Interviewer: Which surface of the target, a DUF86 domain-containing protein from Sphingomonadaceae, does this 79-residue minibinder cover?

The target sequence is: MSSSREQHRLLDIVENCDAIAIYIDGLDYARFAADRKTIDASERCLQRITEAVIKIGKDRMGAIAPSIPADAIRGLGNMLRHHYDALDLRIIFATMTDILPVLRAACVAALKDLP

The starting binder is: MNEENAERLADEYAEEIRKILGKPGKKINLAELTPREALEAHLVFMEFYRALREKEGVDEFSDEEWMRLYQLYLKKLQA

This is the structural model for those sequences.
């Protein structure tokens, strides 16, 4: 993958992480789960993040964000496309609060290291 | 995908998450999981998925196979 393509994908991840942070600011799970508009907006941003992560690829994402399991973001993409159990919103909310800040920081650092 | 491998590994990783949640050998009620517990269960599923890929020498399973493996794992949690 060229540096230009990777830069574009990293920026997509950061921008969508920032949008999600705004959308869920001050919400606990119960309020998030009751707010269909925020759920839909957050899921759309998550779709964009997962697509960018997949395009960057497992090996490169492992180097960029070693603390995030390589398959975790890919699995999130599958969940978003298929919505198949009562856990989905819980996993989504915890991902947004616990994983995305780490992913965002890793992507910002990677952007600074691009030639 | 080898169904016998998948069944055996799903049992092992379902028990792994039971231990993490402090419920060794017990059925997990999915509706009672907190968001962080649900995320932990999902991360352990991804460990199961990776272990199965490695055991079978497969780079990726299809989306259909992923869904089947996820449903199998959730079934084992509730069994």

Designer: A mostly helical face, running from the target's charged K58, D71 and R74, past its Y84 loop, to a largely nonpolar stretch around L87, I91, A94 and I99. The binder covers it with its second and third helices and neighboring loops. All structures and binding effects here are computed predictions, not experimental measurements.

Interviewer: If L43Y goes into the binder's second helix, is the complex more or less stable?

Designer: Less stable, by prediction. L43 only grazes the target's A72, while tyrosine rests against both P69 and A72. The added contact doesn't explain the decline, though burying a polar hydroxyl could be costly. Leucine stays.

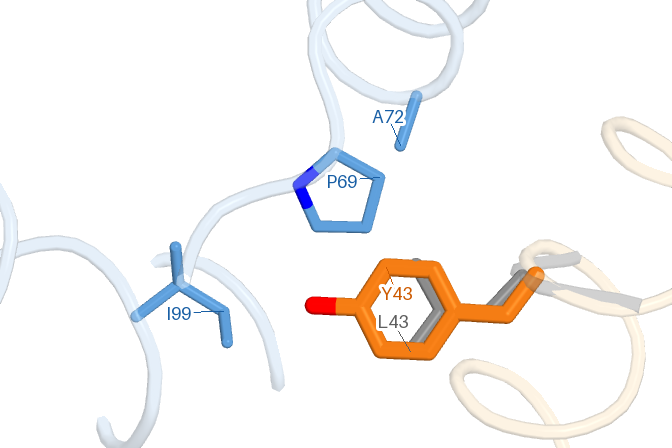
L43Y beside target P69, A72 and I99, with the old side chain gray, the new one orange and target residues blue. Dashes in these pictures mark polar contacts in a single prediction; the text goes by what most predictions agree on, which may be fewer bonds.

Interviewer: Does T34W bring stronger binding than the starting design has?

Designer: No, predicted binding weakens. This loop threonine brushes the target's R90, whereas tryptophan finds no lasting partner. Contacts shift elsewhere too, with binder H42 leaving target G75, so the bulky ring may disturb how the binder sits. Threonine stays.

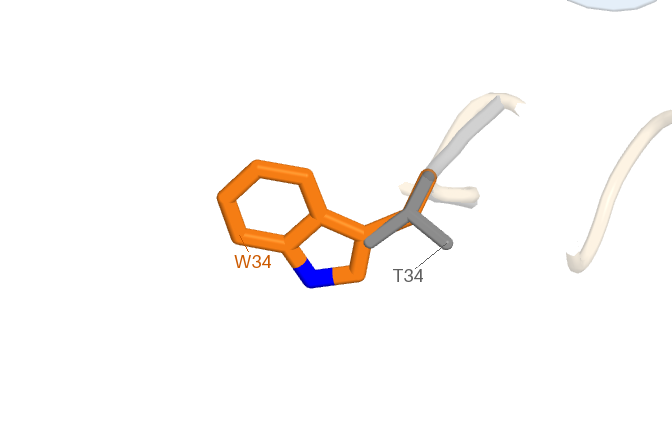
T34W, with no target residue near enough to be drawn.

Interviewer: What about L39V in the second helix? Is it worth it?

Designer: Probably not; binding is predicted to fall sharply. L39 nestles against the target's A94 and I99. With valine there is no reliable model of the complex, so I can only infer that the shorter side chain fails to fill this nonpolar patch. Leucine is kept.

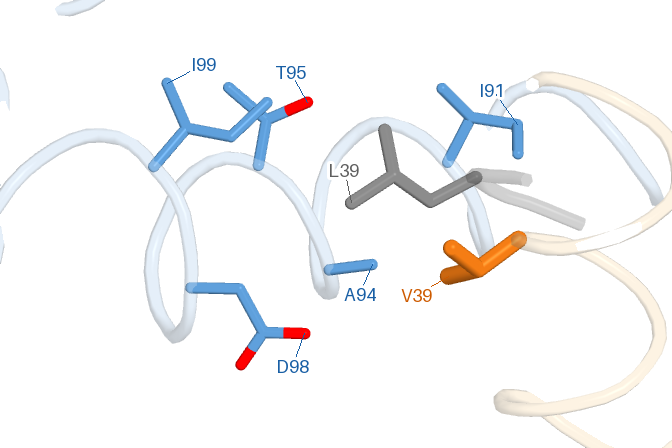
L39V with target I91, A94, T95, D98 and I99.

Interviewer: Would A31R make the complex more or less stable?

Designer: About equally stable in the model. This loop position hydrogen-bonds to the target's R90 through its backbone, which either residue can do. Binder L30 adds a similar bond without evident benefit, and alanine remains.

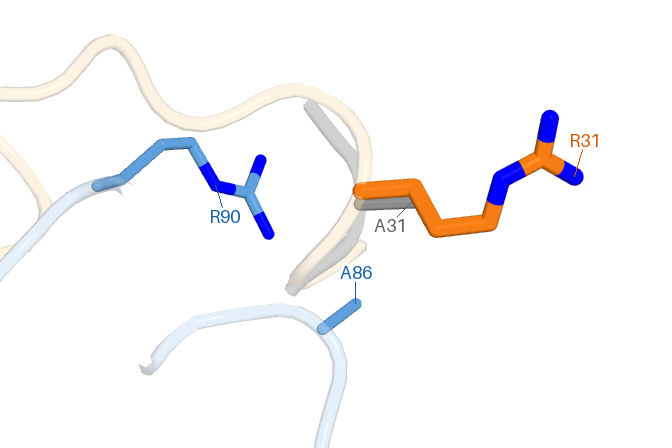
A31R near target A86 and R90.

Interviewer: Does W66E, in the third helix, strengthen binding?

Designer: Yes, stronger binding is predicted. Tryptophan lies against the target's G75, N78 and Y84. Glutamate instead forms a salt bridge with target R74 and a hydrogen bond to N78, suggesting that this polar spot prefers matching charge to bulk. Binder Y49 also settles against R74. This becomes the best design so far.

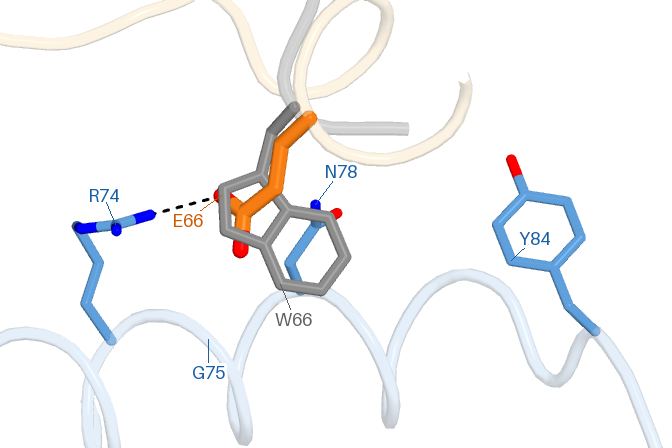
W66E with target R74, G75, N78 and Y84.

Interviewer: Is Y70W worth adding to that?

Designer: Probably, yes. A gain in binding is predicted. In the E66 design, this third-helix tyrosine only skims the target's D85, L87 and I91. Tryptophan packs against target Y84, L87 and I91 and hydrogen-bonds to D85. Its broad ring and NH group seem suited to a greasy patch with an acidic rim. Binder Q71 and L74 also join the interface, and W70 is carried forward with E66.

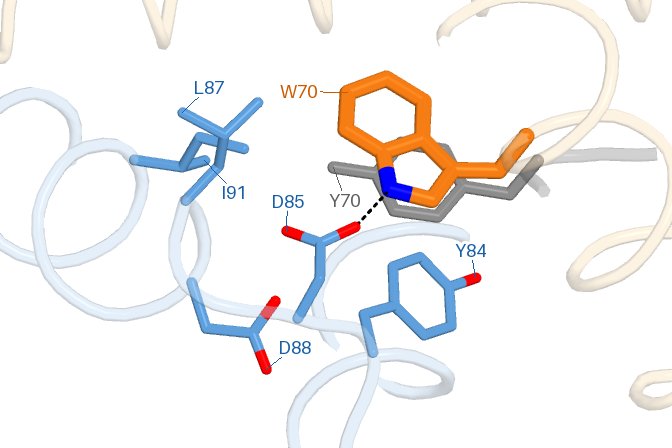
Y70W among target Y84, D85, L87, D88 and I91.

Interviewer: With R50S in the second helix, is the complex more or less stable?

Designer: Predicted stability is about the same. Arginine makes only glancing contact with the target's D71, while serine hydrogen-bonds to it. That bond may simply replace one to water. The mutation isn't kept.

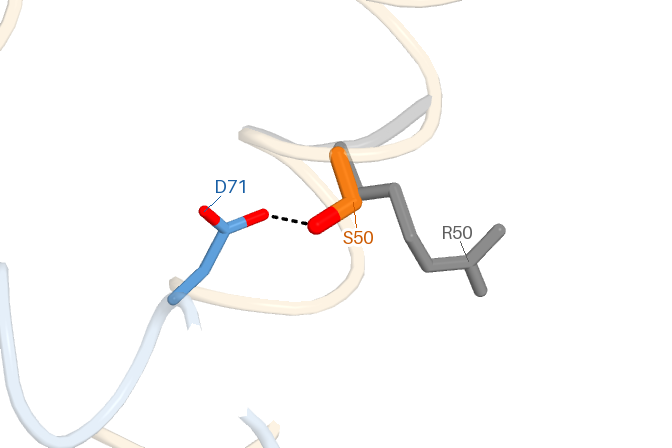
R50S beside target D71.

Interviewer: Does L33D give stronger binding than the best design so far?

Designer: No, modelled binding is far weaker. The loop's backbone bond to target R90 survives, but binder L30 loses target L87, and binder W70 loses target Y84 and D85. A charge in place of leucine may unsettle the loop and the packing around it. Leucine stays.

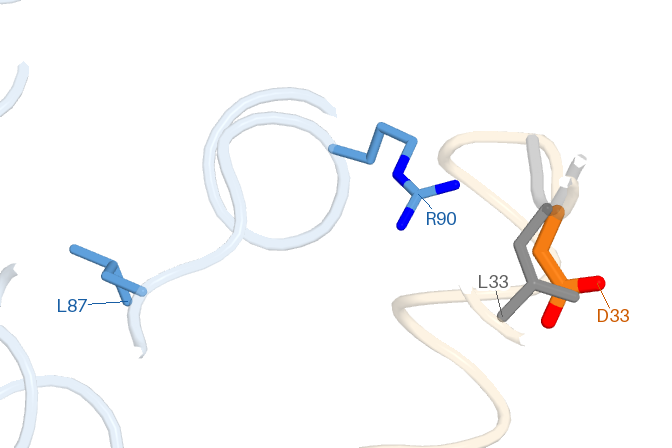
L33D with target L87 and R90.

Interviewer: Consider P35D together with W70Y. Worth it?

Designer: Probably not; binding is expected to drop. At the start of the second helix, aspartate keeps proline's contacts with target Y29 and R90 but trades F93 for A94. Tyrosine at binder position 70 gives up tryptophan's close packing and its bond to target D85. That reverses an earlier gain and could account for the drop, leaving aspartate's own effect unclear. Neither is kept.

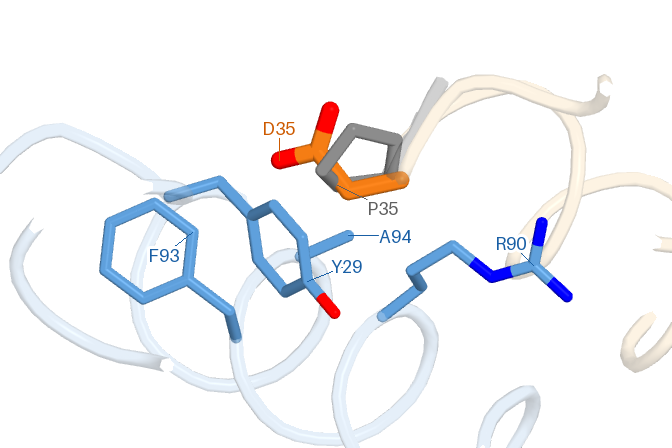
P35D with target Y29, R90, F93 and A94.

Interviewer: If P35Y and R53E go in together, does the complex gain or lose stability?

Designer: It comes out about equally stable in the prediction. Tyrosine retains proline's contacts and adds target A94. Farther along the helix, glutamate loses arginine's salt bridge to target D71, but also removes a positive charge near target K58. These effects may cancel, and the pair is set aside.

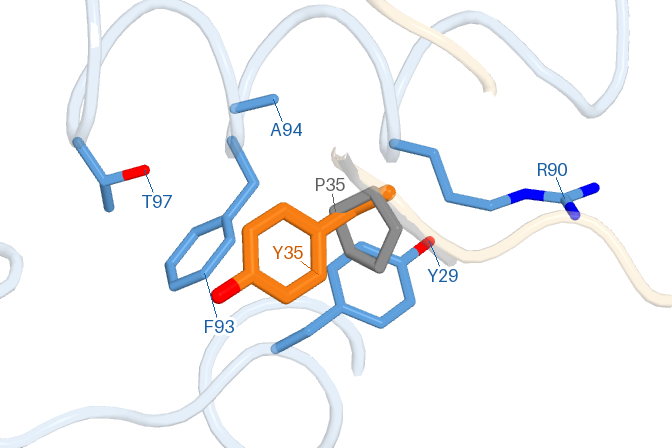
P35Y with target Y29, R90, F93, A94 and T97.

Interviewer: Does R50K bring about stronger binding?

Designer: No, predicted binding matches the best design so far. Lysine keeps the charge and, like arginine, hardly reaches the target's D71. Arginine remains.

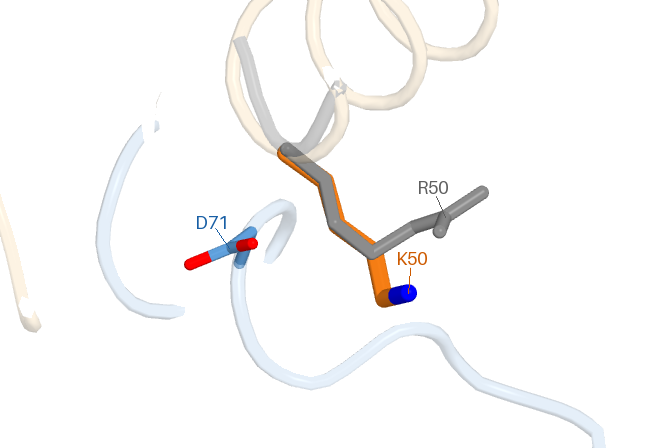
R50K beside target D71.

Interviewer: Is L30P with H42M worthwhile?

Designer: Probably not; computed binding falls. Proline preserves the loop's backbone bond to target R90 but loses leucine's contact with L87. Methionine, in the second helix, leans on target I91 as histidine does. Elsewhere, binder Y49 and D63 let go of target R74 and N78, respectively. Either mutation could be responsible, and both are dropped.

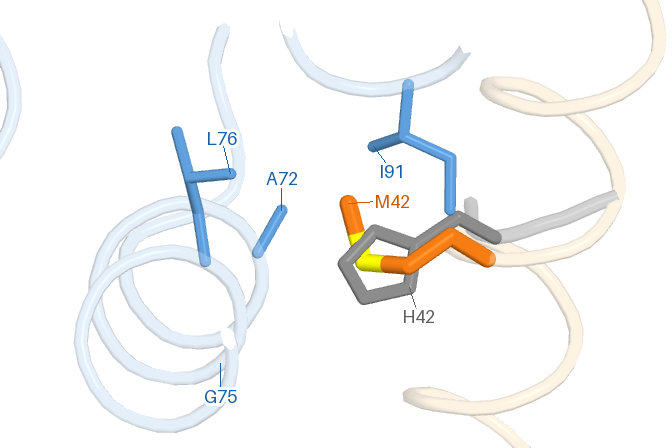
H42M with target A72, G75, L76 and I91.

Interviewer: Would R53K leave the complex more or less stable?

Designer: About as stable as before, by prediction. Lysine reproduces arginine's salt bridge to target D71 and its closeness to the positive K58, so attraction and repulsion presumably balance much as they did. It isn't adopted.

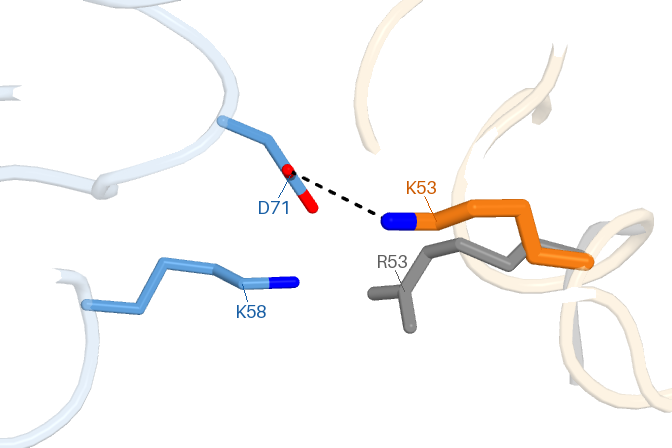
R53K with target K58 and D71.

Interviewer: Does M46Y, in the middle of the second helix, strengthen binding?

Designer: No, modelled binding is about level. Methionine lies across the target's D71, A72 and G75, and tyrosine keeps D71 and A72 but loses G75. Neighboring contacts rearrange without apparent advantage, so tyrosine isn't kept.

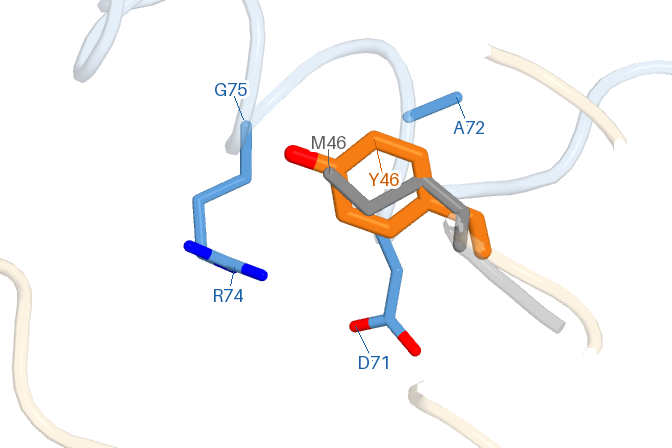
M46Y with target D71, A72, R74 and G75.

Interviewer: And M46F, is that worth it?

Designer: Not for binding; no change is expected. Phenylalanine covers the same target residues as methionine, including G75. An aromatic ring seems tolerated here but unrewarded, with or without a hydroxyl. The best design so far stands.

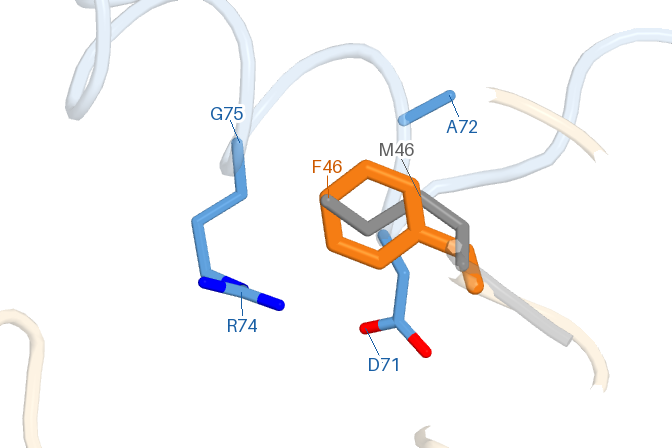
M46F with target D71, A72, R74 and G75.

Interviewer: If A31R goes in now, alongside E66 and W70, is the complex more or less stable?

Designer: Again about equally stable in the model. The backbone bond to target R90 persists, and the long side chain gains no contact. Alanine stays.

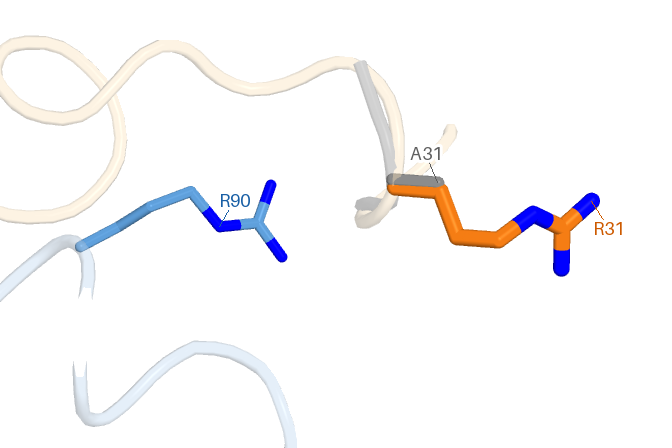
A31R beside target R90.

Interviewer: Do P35N and L39I together bring stronger binding?

Designer: No, predicted binding weakens greatly. Asparagine hydrogen-bonds to target R90 and touches A94, but abandons the aromatic Y29 and F93. Isoleucine still meets target A94 and I99, while binder R36 loses its salt bridge to target D98. Lost proline packing may matter, as may isoleucine's branching near the backbone, which valine shares. The effects can't be separated, and neither mutation is retained.

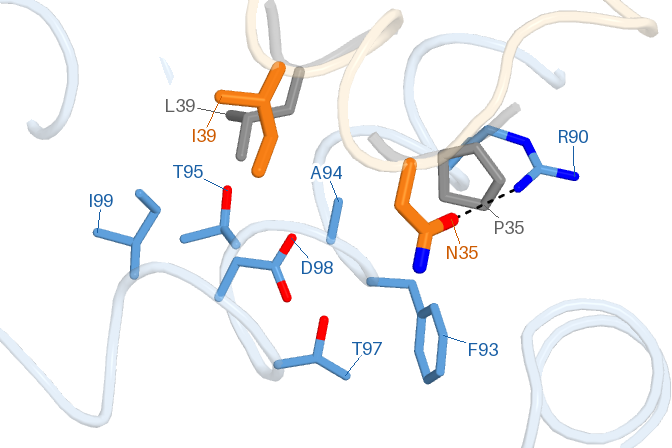
L39I and P35N with target R90, F93, A94, D98 and I99.

Interviewer: What about M46A with R53A? Worth it?

Designer: Probably, yes; binding is predicted to improve. Binder A46 still touches target D71 and A72. Binder A53 makes no steady contact, shedding both the bridge to target D71 and the repulsion from K58. Binder H42 gains target A72 and G75, and binder L43 reaches target P69, although binder E60 loses its bridge to target R74. Smaller side chains may let the second helix sit closer, but neither mutation can be credited alone. Both are kept.

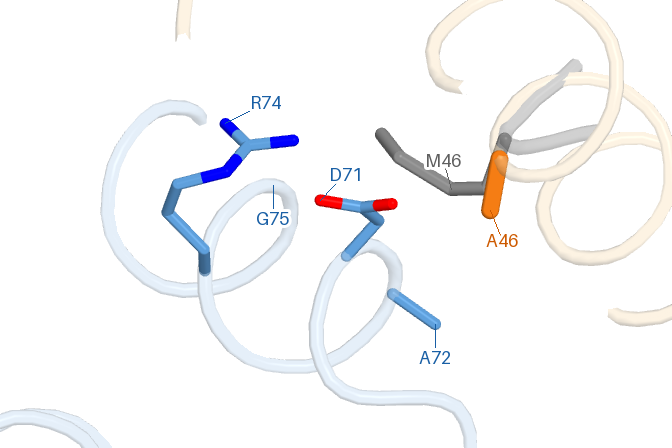
M46A with target D71, A72, R74 and G75.

Interviewer: Which design is best overall?

Designer: The one carrying M46A, R53A, W66E and Y70W. Its predicted binding is far better than the starting design's, and its interface is modelled with confidence.

Its sequence is: MNEENAERLADEYAEEIRKILGKPGKKINLAELTPREALEAHLVFAEFYRALAEKEGVDEFSDEEEMRLWQLYLKKLQA

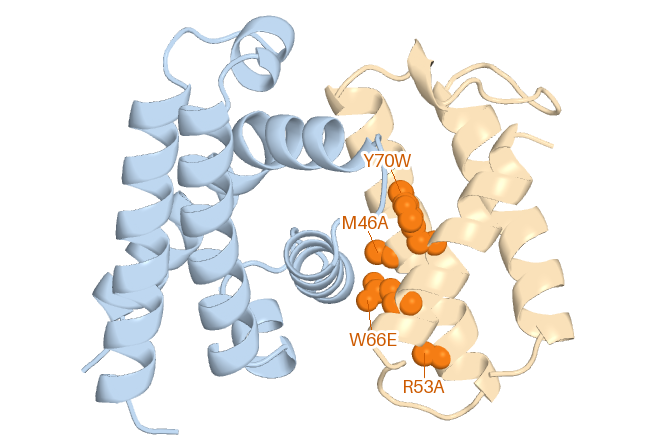
The whole final complex, with the target pale blue, the binder pale orange and the side chains at M46A, R53A, W66E and Y70W as orange spheres.

Interviewer: So what does this target want from a binder?

Designer: The predictions favor well-fitted nonpolar side chains on its nonpolar stretch: binder L39 against target A94 and I99, and binder W70 against target Y84, L87 and I91, with a hydrogen bond to D85. Binder P35 covers target Y29 and F93, though tyrosine may also serve. The preceding binder loop holds target R90 through its backbone and fares best with leucines at 30 and 33.

On the polar side, they favor glutamate at binder position 66, facing target R74 and N78, and alanines together at binder positions 46 and 53. Binder positions 31 and 50 tolerate the substitutions considered. The predictions argue against valine at binder position 39, aspartate at 33, tryptophan at 34 and tyrosine at 43. Extra bulk appears to help only where the target offers a surface that matches it.